Substitutions at the interface of a nanobody with a TipAS domain-containing protein

The target is a TipAS antibiotic-recognition domain-containing protein from Rhodospirillales.

Target sequence: MSRPDDLSAGGRGGLNRPARDTGRHRVRCGDFADEGDPEEEWQVEGFASAEAAQEYARRFVRAQVEDLRREAASPAELAEMYDRWGEYAETPGFDLAAWVTHCIANPAARKQDTDYAALEP

Starting nanobody, numbered sequentially along the chain: QLQLVESGGGLVQAGGSMRLSCAASGSISGRRQGWHRQAPGKQRELVAAIIFEIPYYDDSVKGRFTISRDNTKNTVYLQMNSLKVEDTAVYYCARRDGNNSGGYDYWGQGTQVTVSS

A model of the two together, with the target as the first chain:
Amino acid sequence: MSRPDDLSAGGRGGLNRPARDTGRHRVRCGDFADEGDPEEEWQVEGFASAEAAQEYARRFVRAQVEDLRREAASPAELAEMYDRWGEYAETPGFDLAAWVTHCIANPAARKQDTDYAALEP
Amino acid sequence: QLQLVESGGGLVQAGGSMRLSCAASGSISGRRQGWHRQAPGKQRELVAAIIFEIPYYDDSVKGRFTISRDNTKNTVYLQMNSLKVEDTAVYYCARRDGNNSGGYDYWGQGTQVTVSS
């Protein structure tokens, strides 16, 4: 499975779009190692619904948790590693902390669980 | 602005128990909430945290201390059992919010725990 490496140039350009655009749903991504630096964040835009954006966010975060699991000795260490070095996703209606907790307790069993690239608009 | 206020510290005999509370002025949902302590002349050290809803404990307190939270009261607790003299320290609650904090932690003022032999 190839990883997309196309980081968008920034996440700010669409903020003044009129409401009701069916492609306005987006996911804002970043890296905790960069401490939320806006210059290191990127956006994935064009989702047709909030639900589509949320599923992208779920798979994106799950892929990060599975990647870190290879180096973690315990669920608590995995949580610490994700908090320090993980890539995060934000979109309305997505509860990152609850999802990370779920992912740590339930290792991904299916290929699609981490295939966020398949959902890119 | 979010404020954190610790309570529950004091003097306790070795082998005893104590519960610390950390009340927040707003929602306590976030990626990391926990307790640190600092003994005189020592560096501040992590004691216990809830990291993405998963408890994490320093090895020195594992099995004796339990961290928990009550979201309806915006409060995080530290139940300390089987206390030892070496647990004597000022205990601080701390919080790291979301991904937009830029490495910033909120800290309380601290509460003294003194364990006598």

All structures are models, and every gain, loss or retention of binding is computed rather than measured.

The I51P mutant is a far poorer predicted binder than the starting nanobody, which serves as the template until a mutant improves on it. In CDR2, I51 rests against A79, E80 and D83 on a target helix, whereas the proline mutant cannot be placed on the target with confidence. Proline offers less reach than isoleucine and restricts the backbone, so it probably disturbs both this packing and the shape of the loop.

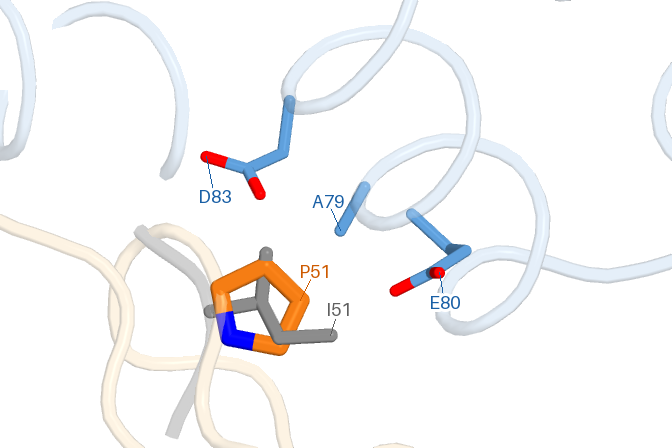
I51P beside target A79, E80 and D83, with the old side chain in gray, the new one in orange and target residues in blue. Throughout, dashed lines are the polar contacts of just the one model drawn; the text goes by what most predictions agree on, which may be fewer bonds.

G102K/G103R also gives a much poorer predicted binder. Neither CDR3 glycine has a steady contact with the target, yet replacing both leaves no reliable model of the complex. Lost contacts do not explain this result. The loop may need the flexibility or small size of glycine at one or both positions, even though positive charge would seem to suit this acidic target.

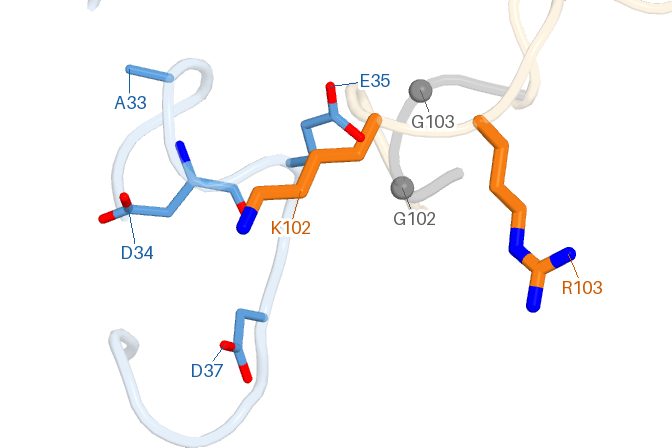
G102K/G103R laid onto the template's pose, with target A33, D34, E35 and D37.

With F52W, predicted binding is about the same, and the template keeps its phenylalanine. F52 in CDR2 lies against target Y82, D83, A97 and V100 and makes a backbone hydrogen bond to T101. Tryptophan preserves these interactions and also reaches target F32, A79 and L96. The site appears to accept either aromatic ring, but the wider contact brings no clear advantage.

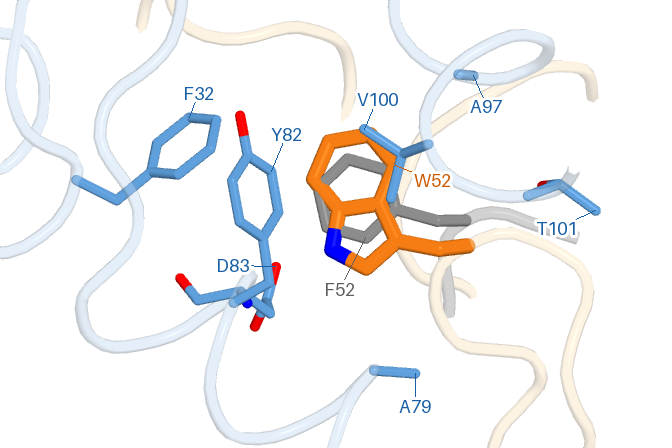
F52W among target F32, A79, Y82, D83, A97, V100 and T101.

R31V yields a comparable predicted binder and is not carried forward. The CDR1 arginine packs against target F32 and D83 and forms a salt bridge with the latter, while valine only grazes D83 and A97. The neighbouring binder residue R32 loses its salt bridge to target E80 but gains packing on D83. In this template, the contacts of R31 seem dispensable.

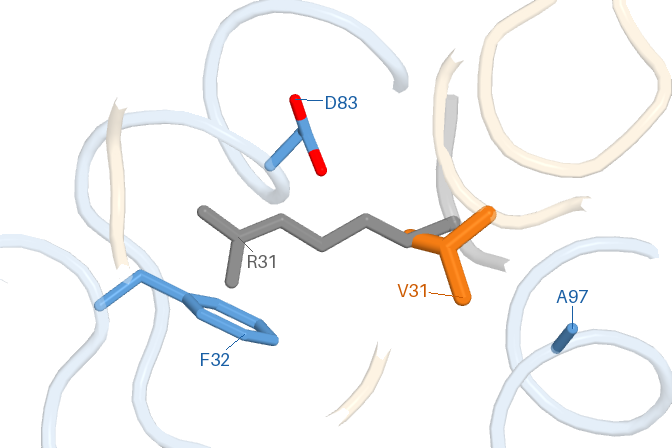
R31V with target F32, D83 and A97.

The S29G mutant is a better predicted binder and becomes the template. Neither serine nor glycine at this CDR1 position touches the target consistently, so the contacts offer no explanation. One possibility is that glycine lets the loop adopt a favourable backbone conformation more easily.

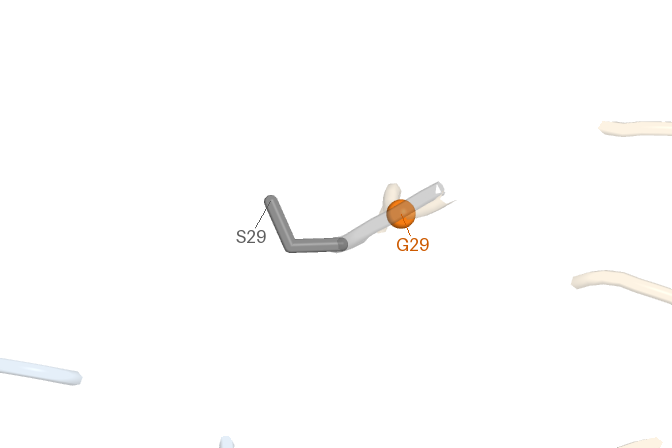
S29G, with no target residue near enough to be drawn.

R32E makes a far poorer predicted binder. In the template, R32 forms salt bridges with target E80 and D83, about a helical turn apart; with glutamate there, no convincing binding mode emerges. The substitution brings a carboxylate to an acidic patch, and repulsion is the likely cause.

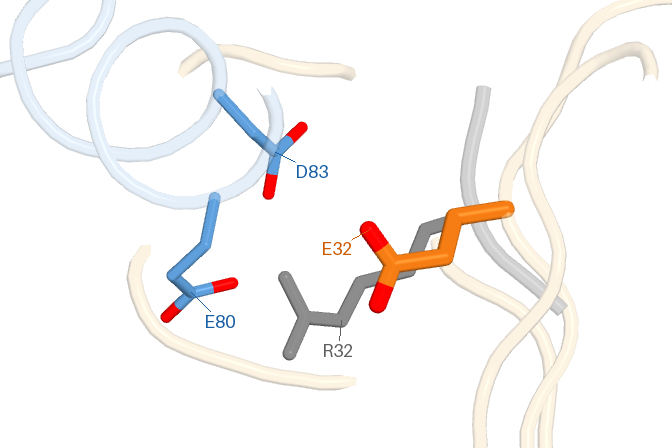
R32E superimposed on the template's pose, beside target E80 and D83.

G29N/R32L is a better predicted binder, and both substitutions enter the template. N29 forms a hydrogen bond to target E90, where glycine had no steady partner. L32 gives up the salt bridges to target E80 and D83 and makes a backbone hydrogen bond to D83 instead. The nanobody also shifts on the target. Its R31 gains packing on D83, its E53 meets A98 and takes over from F52 the backbone hydrogen bond to target T101, and its I54 no longer packs on target A76 and A79. Neither substitution can be credited alone, but position 32 evidently need not be positive in this setting, which supports repulsion as the difficulty with glutamate.

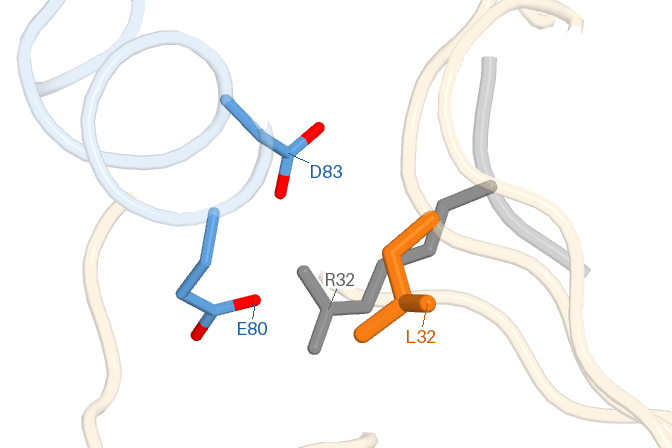
R32L, from the G29N/R32L mutant, with target E80 and D83.

Against this template, R95S is a much poorer predicted binder. R95 in CDR3 forms a salt bridge with E35 in a target loop, and the serine mutant has no dependable placement. Serine is short and uncharged, so the result suggests that this charge pair helps to hold the shifted pose.

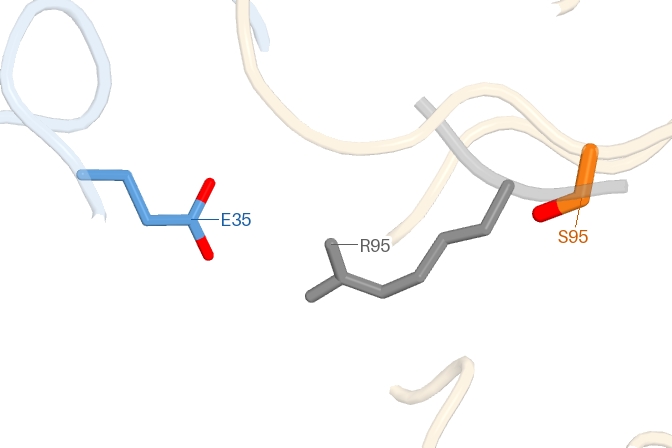
R95S and target E35.

R31Q likewise produces a far poorer predicted binder. R31 now forms salt bridges with target E35 and D83, packs on F32 and D83, and donates a hydrogen bond to the D83 backbone. Glutamine can form hydrogen bonds but lacks the charge, and the modelled complex becomes uncertain. Since valine is tolerated in the starting nanobody, the importance of this arginine appears to depend on the pose and the surrounding sequence.

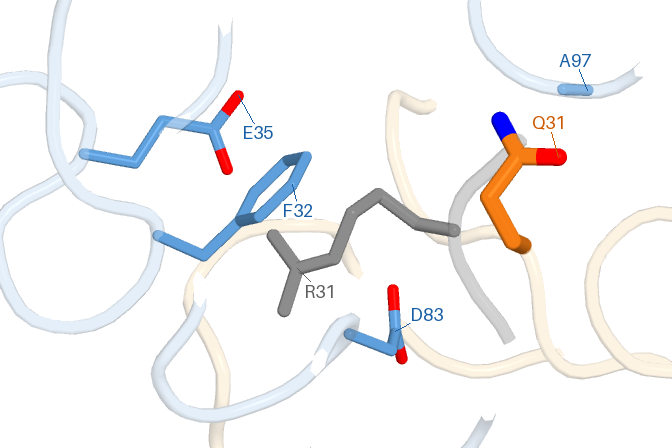
R31Q among target F32, E35, D83 and A97.

The double mutant R31Y/F52H is a far poorer predicted binder as well. Tyrosine removes the charge that R31 presents to target E35 and D83. Histidine puts a smaller, more polar ring where F52 meets target F32, Y82, D83, A97 and V100, a largely hydrophobic surface. No trustworthy pose remains, and either change could be responsible.

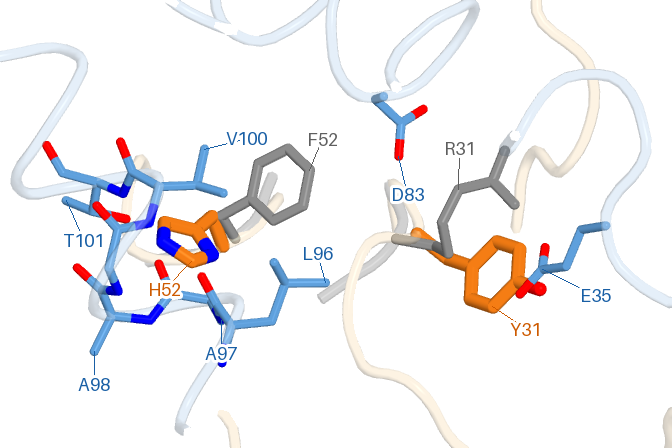
R31Y/F52H laid onto the template's pose, with target E35, D83 and the stretch from L96 to T101.

Y56F/R96K gives a much poorer predicted binder, with no well-defined position on the target. Y56 in CDR2 has no steady contact in this template, whereas R96 in CDR3 forms salt bridges with target E80 and D83 and lies against R84 despite their like charge. Lysine keeps the charge but lacks the flat guanidinium group that can share hydrogen bonds between carboxylates. R96K is therefore the likelier cause, although the pair does not isolate it.

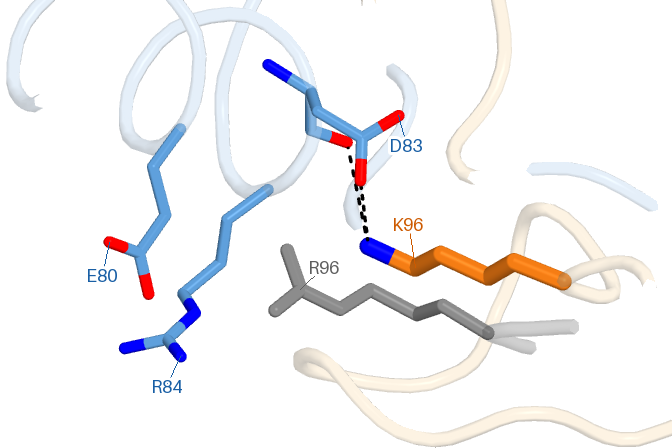
R96K, from the Y56F/R96K mutant, with target E80, D83 and R84.

N29D turns the template into a far poorer predicted binder. The amide of N29 makes a hydrogen bond to target E90. Aspartate has almost the same shape, but its charged side chain cannot donate that bond and would be expected to repel the glutamate. Because serine and glycine are both accommodated in earlier templates, the added charge may be the main reason that no reliable complex is obtained.

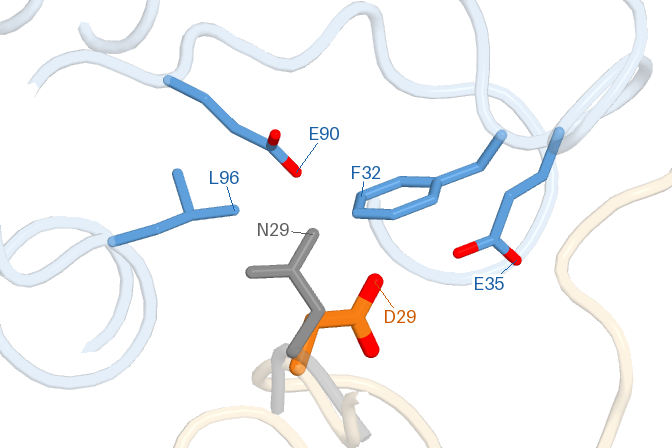
N29D overlaid on the template's pose, with target F32, E35, E90 and L96.

R31V/I51F is also a much poorer predicted binder. Valine cannot reproduce the salt bridges from R31 to target E35 and D83, and phenylalanine adds bulk where I51 fits against target A79 and D83. The mutant's placement is unresolved. Given the result for R31Q in the same template, losing the arginine may be sufficient, so the effect of the larger ring remains unknown.

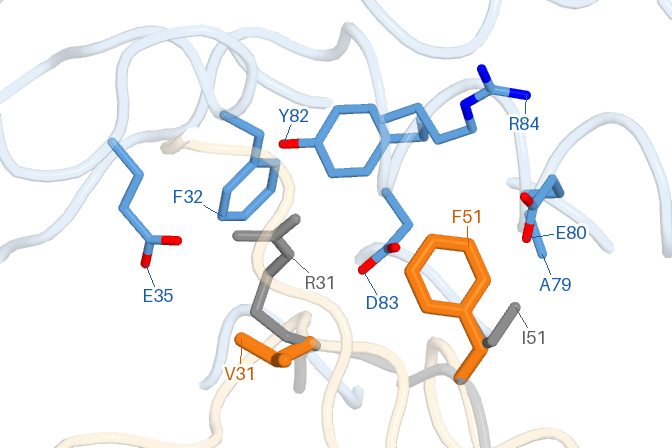
R31V/I51F laid onto the template's pose, with target residues including F32, E35, A79 and D83.

Q33T/I54L yields a better predicted binder and is adopted as the template. Position 33 in CDR1 has no steady target contact before or after. In CDR2, I54 only brushes target A79, T101 and I104, while L54 settles against T101. Elsewhere, binder N29 gains packing on target F32 and L96, and binder F52 on target A79. The differently branched leucine may seat the loops more closely, but an indirect contribution from T33 cannot be excluded.

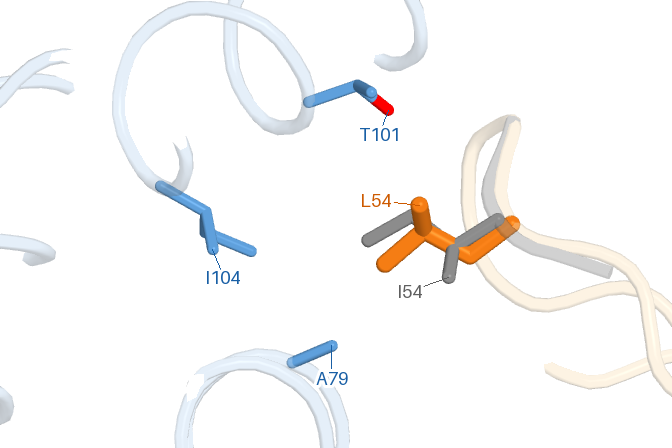
I54L, from the Q33T/I54L mutant, with target A79, T101 and I104.

The G30I/N99Q mutant is a poorer predicted binder. In CDR1, G30 lightly touches target D83 and A97, and isoleucine packs on F32, L96 and A97. However, binder N29 loses its own packing on F32 and L96 and its hydrogen bond to target E90, as though the neighbours compete for one surface. In CDR3, N99 lies against target A33, R84 and W85 with a backbone hydrogen bond to R84, while the longer glutamine keeps only a glancing contact with A33. Either loss could outweigh the new hydrophobic packing.

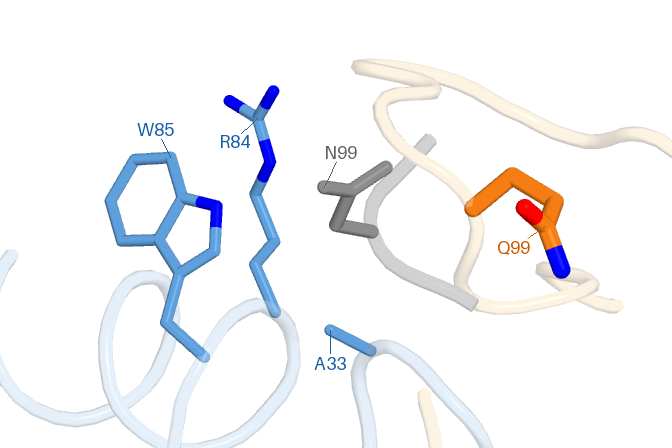
N99Q, from the G30I/N99Q mutant, with target A33, R84 and W85.

With N99F/S101N, the nanobody is a far poorer predicted binder. F99 leaves the asparagine's site at target A33, R84 and W85 for E35, G36 and D37, an acidic stretch that seems ill suited to a hydrophobic ring. Binder S101 skims target E80 and R84, and N101 has no steady partner. Binder R96 gains packing on target D83, while N29 loses it on target L96. The displacement at position 99 is a plausible cause, though the substitutions are not separated.

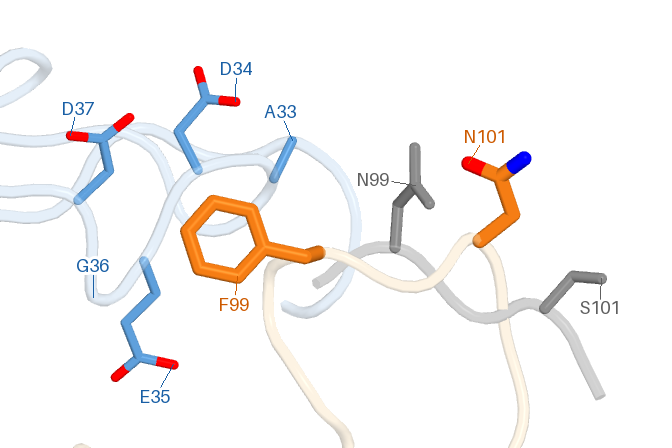
N99F/S101N with the template laid onto the mutant's pose, beside target A33, D34, E35, G36 and D37.

R95K/G98Y makes a poorer predicted binder, leaving the template unchanged. K95 retains the salt bridge to target E35. Binder G98 makes only faint contact with target F32, A33, E35, D83 and R84, whereas tyrosine presses on A33, D34 and E35. At the same time, binder R96 loses its packing on target R84, and binder N99 loses both its packing on A33 and its backbone hydrogen bond to R84. The bulky ring may pull CDR3 away from R84, although the lysine could also contribute.

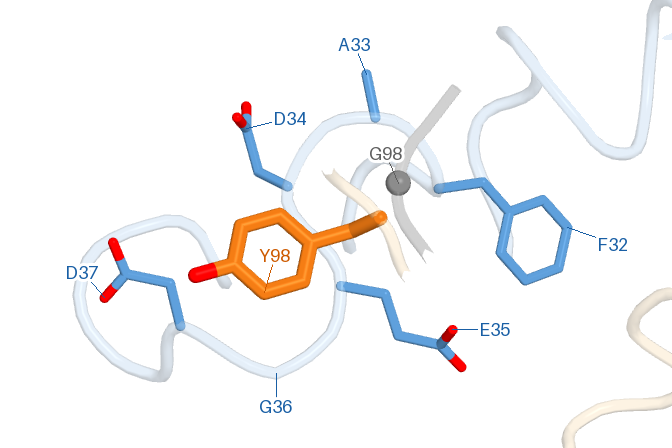
G98Y, from the R95K/G98Y mutant, with the target stretch from F32 to D37.

S27A/I51R is a far poorer predicted binder, for which no credible pose is found. S27 in CDR1 is only marginally in contact with target E35 and E90, while I51 packs on target A79 and D83. Arginine might seem to suit the nearby acids, but it replaces a compact hydrophobic side chain with a long, charged one. A poor fit at position 51 would be consistent with the other mutants there, without ruling out an effect of S27A.

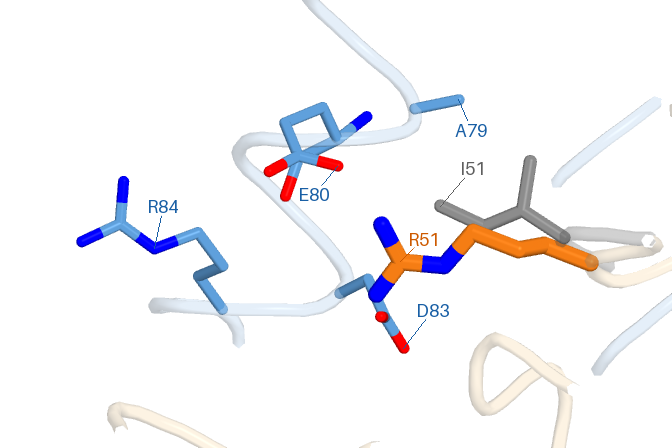
I51R, from the S27A/I51R mutant laid onto the template's pose, with target A79, E80, D83 and R84.

The best design overall is S29N/R32L/Q33T/I54L relative to the starting nanobody, with position 29 passing through glycine. It is a far better predicted binder than the start, and its interface is modelled with confidence.

Final sequence: QLQLVESGGGLVQAGGSMRLSCAASGSINGRLTGWHRQAPGKQRELVAAIIFELPYYDDSVKGRFTISRDNTKNTVYLQMNSLKVEDTAVYYCARRDGNNSGGYDYWGQGTQVTVSS

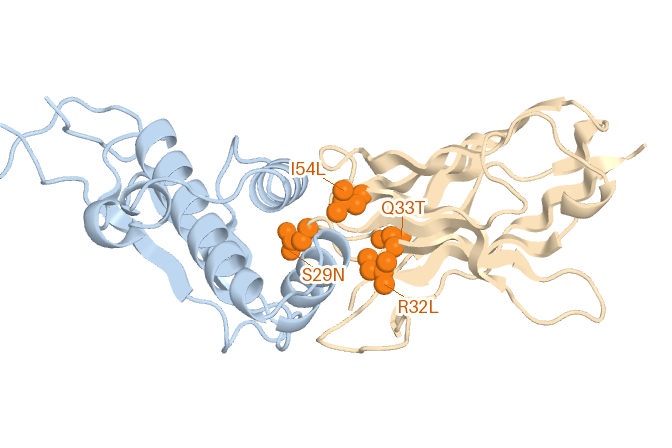
The whole final complex, with the target in pale blue, the binder in pale orange and side chains that differ from the start as orange spheres.

The predictions favour a binder that meets this target's acidic residues with precisely placed arginines: R31 against target E35 and D83, R95 against E35, and R96 against E80 and D83. Beside these, they favour hydrophobic packing from CDR2, with I51 on target A79 and D83, a large aromatic ring at position 52 among target F32, Y82, A97 and V100, and L54 on target T101. Small neutral amides complete the interface, with binder N29 bonding to target E90 and binder N99 lying against target A33, R84 and W85. Binder position 32 contributes through a backbone hydrogen bond and can carry leucine.

The models argue against negative charge at binder positions 29 and 32, proline at 51, and loss of the positive charge at 31 or 95 in the final pose. Less directly, because the evidence comes from paired substitutions, they discourage lysine at 96, histidine at 52, larger side chains at 51 and 99, and bulky replacements for the glycines at 30, 98, 102 and 103. Added contact does not appear to help predicted binding when it displaces the interactions of neighbouring residues.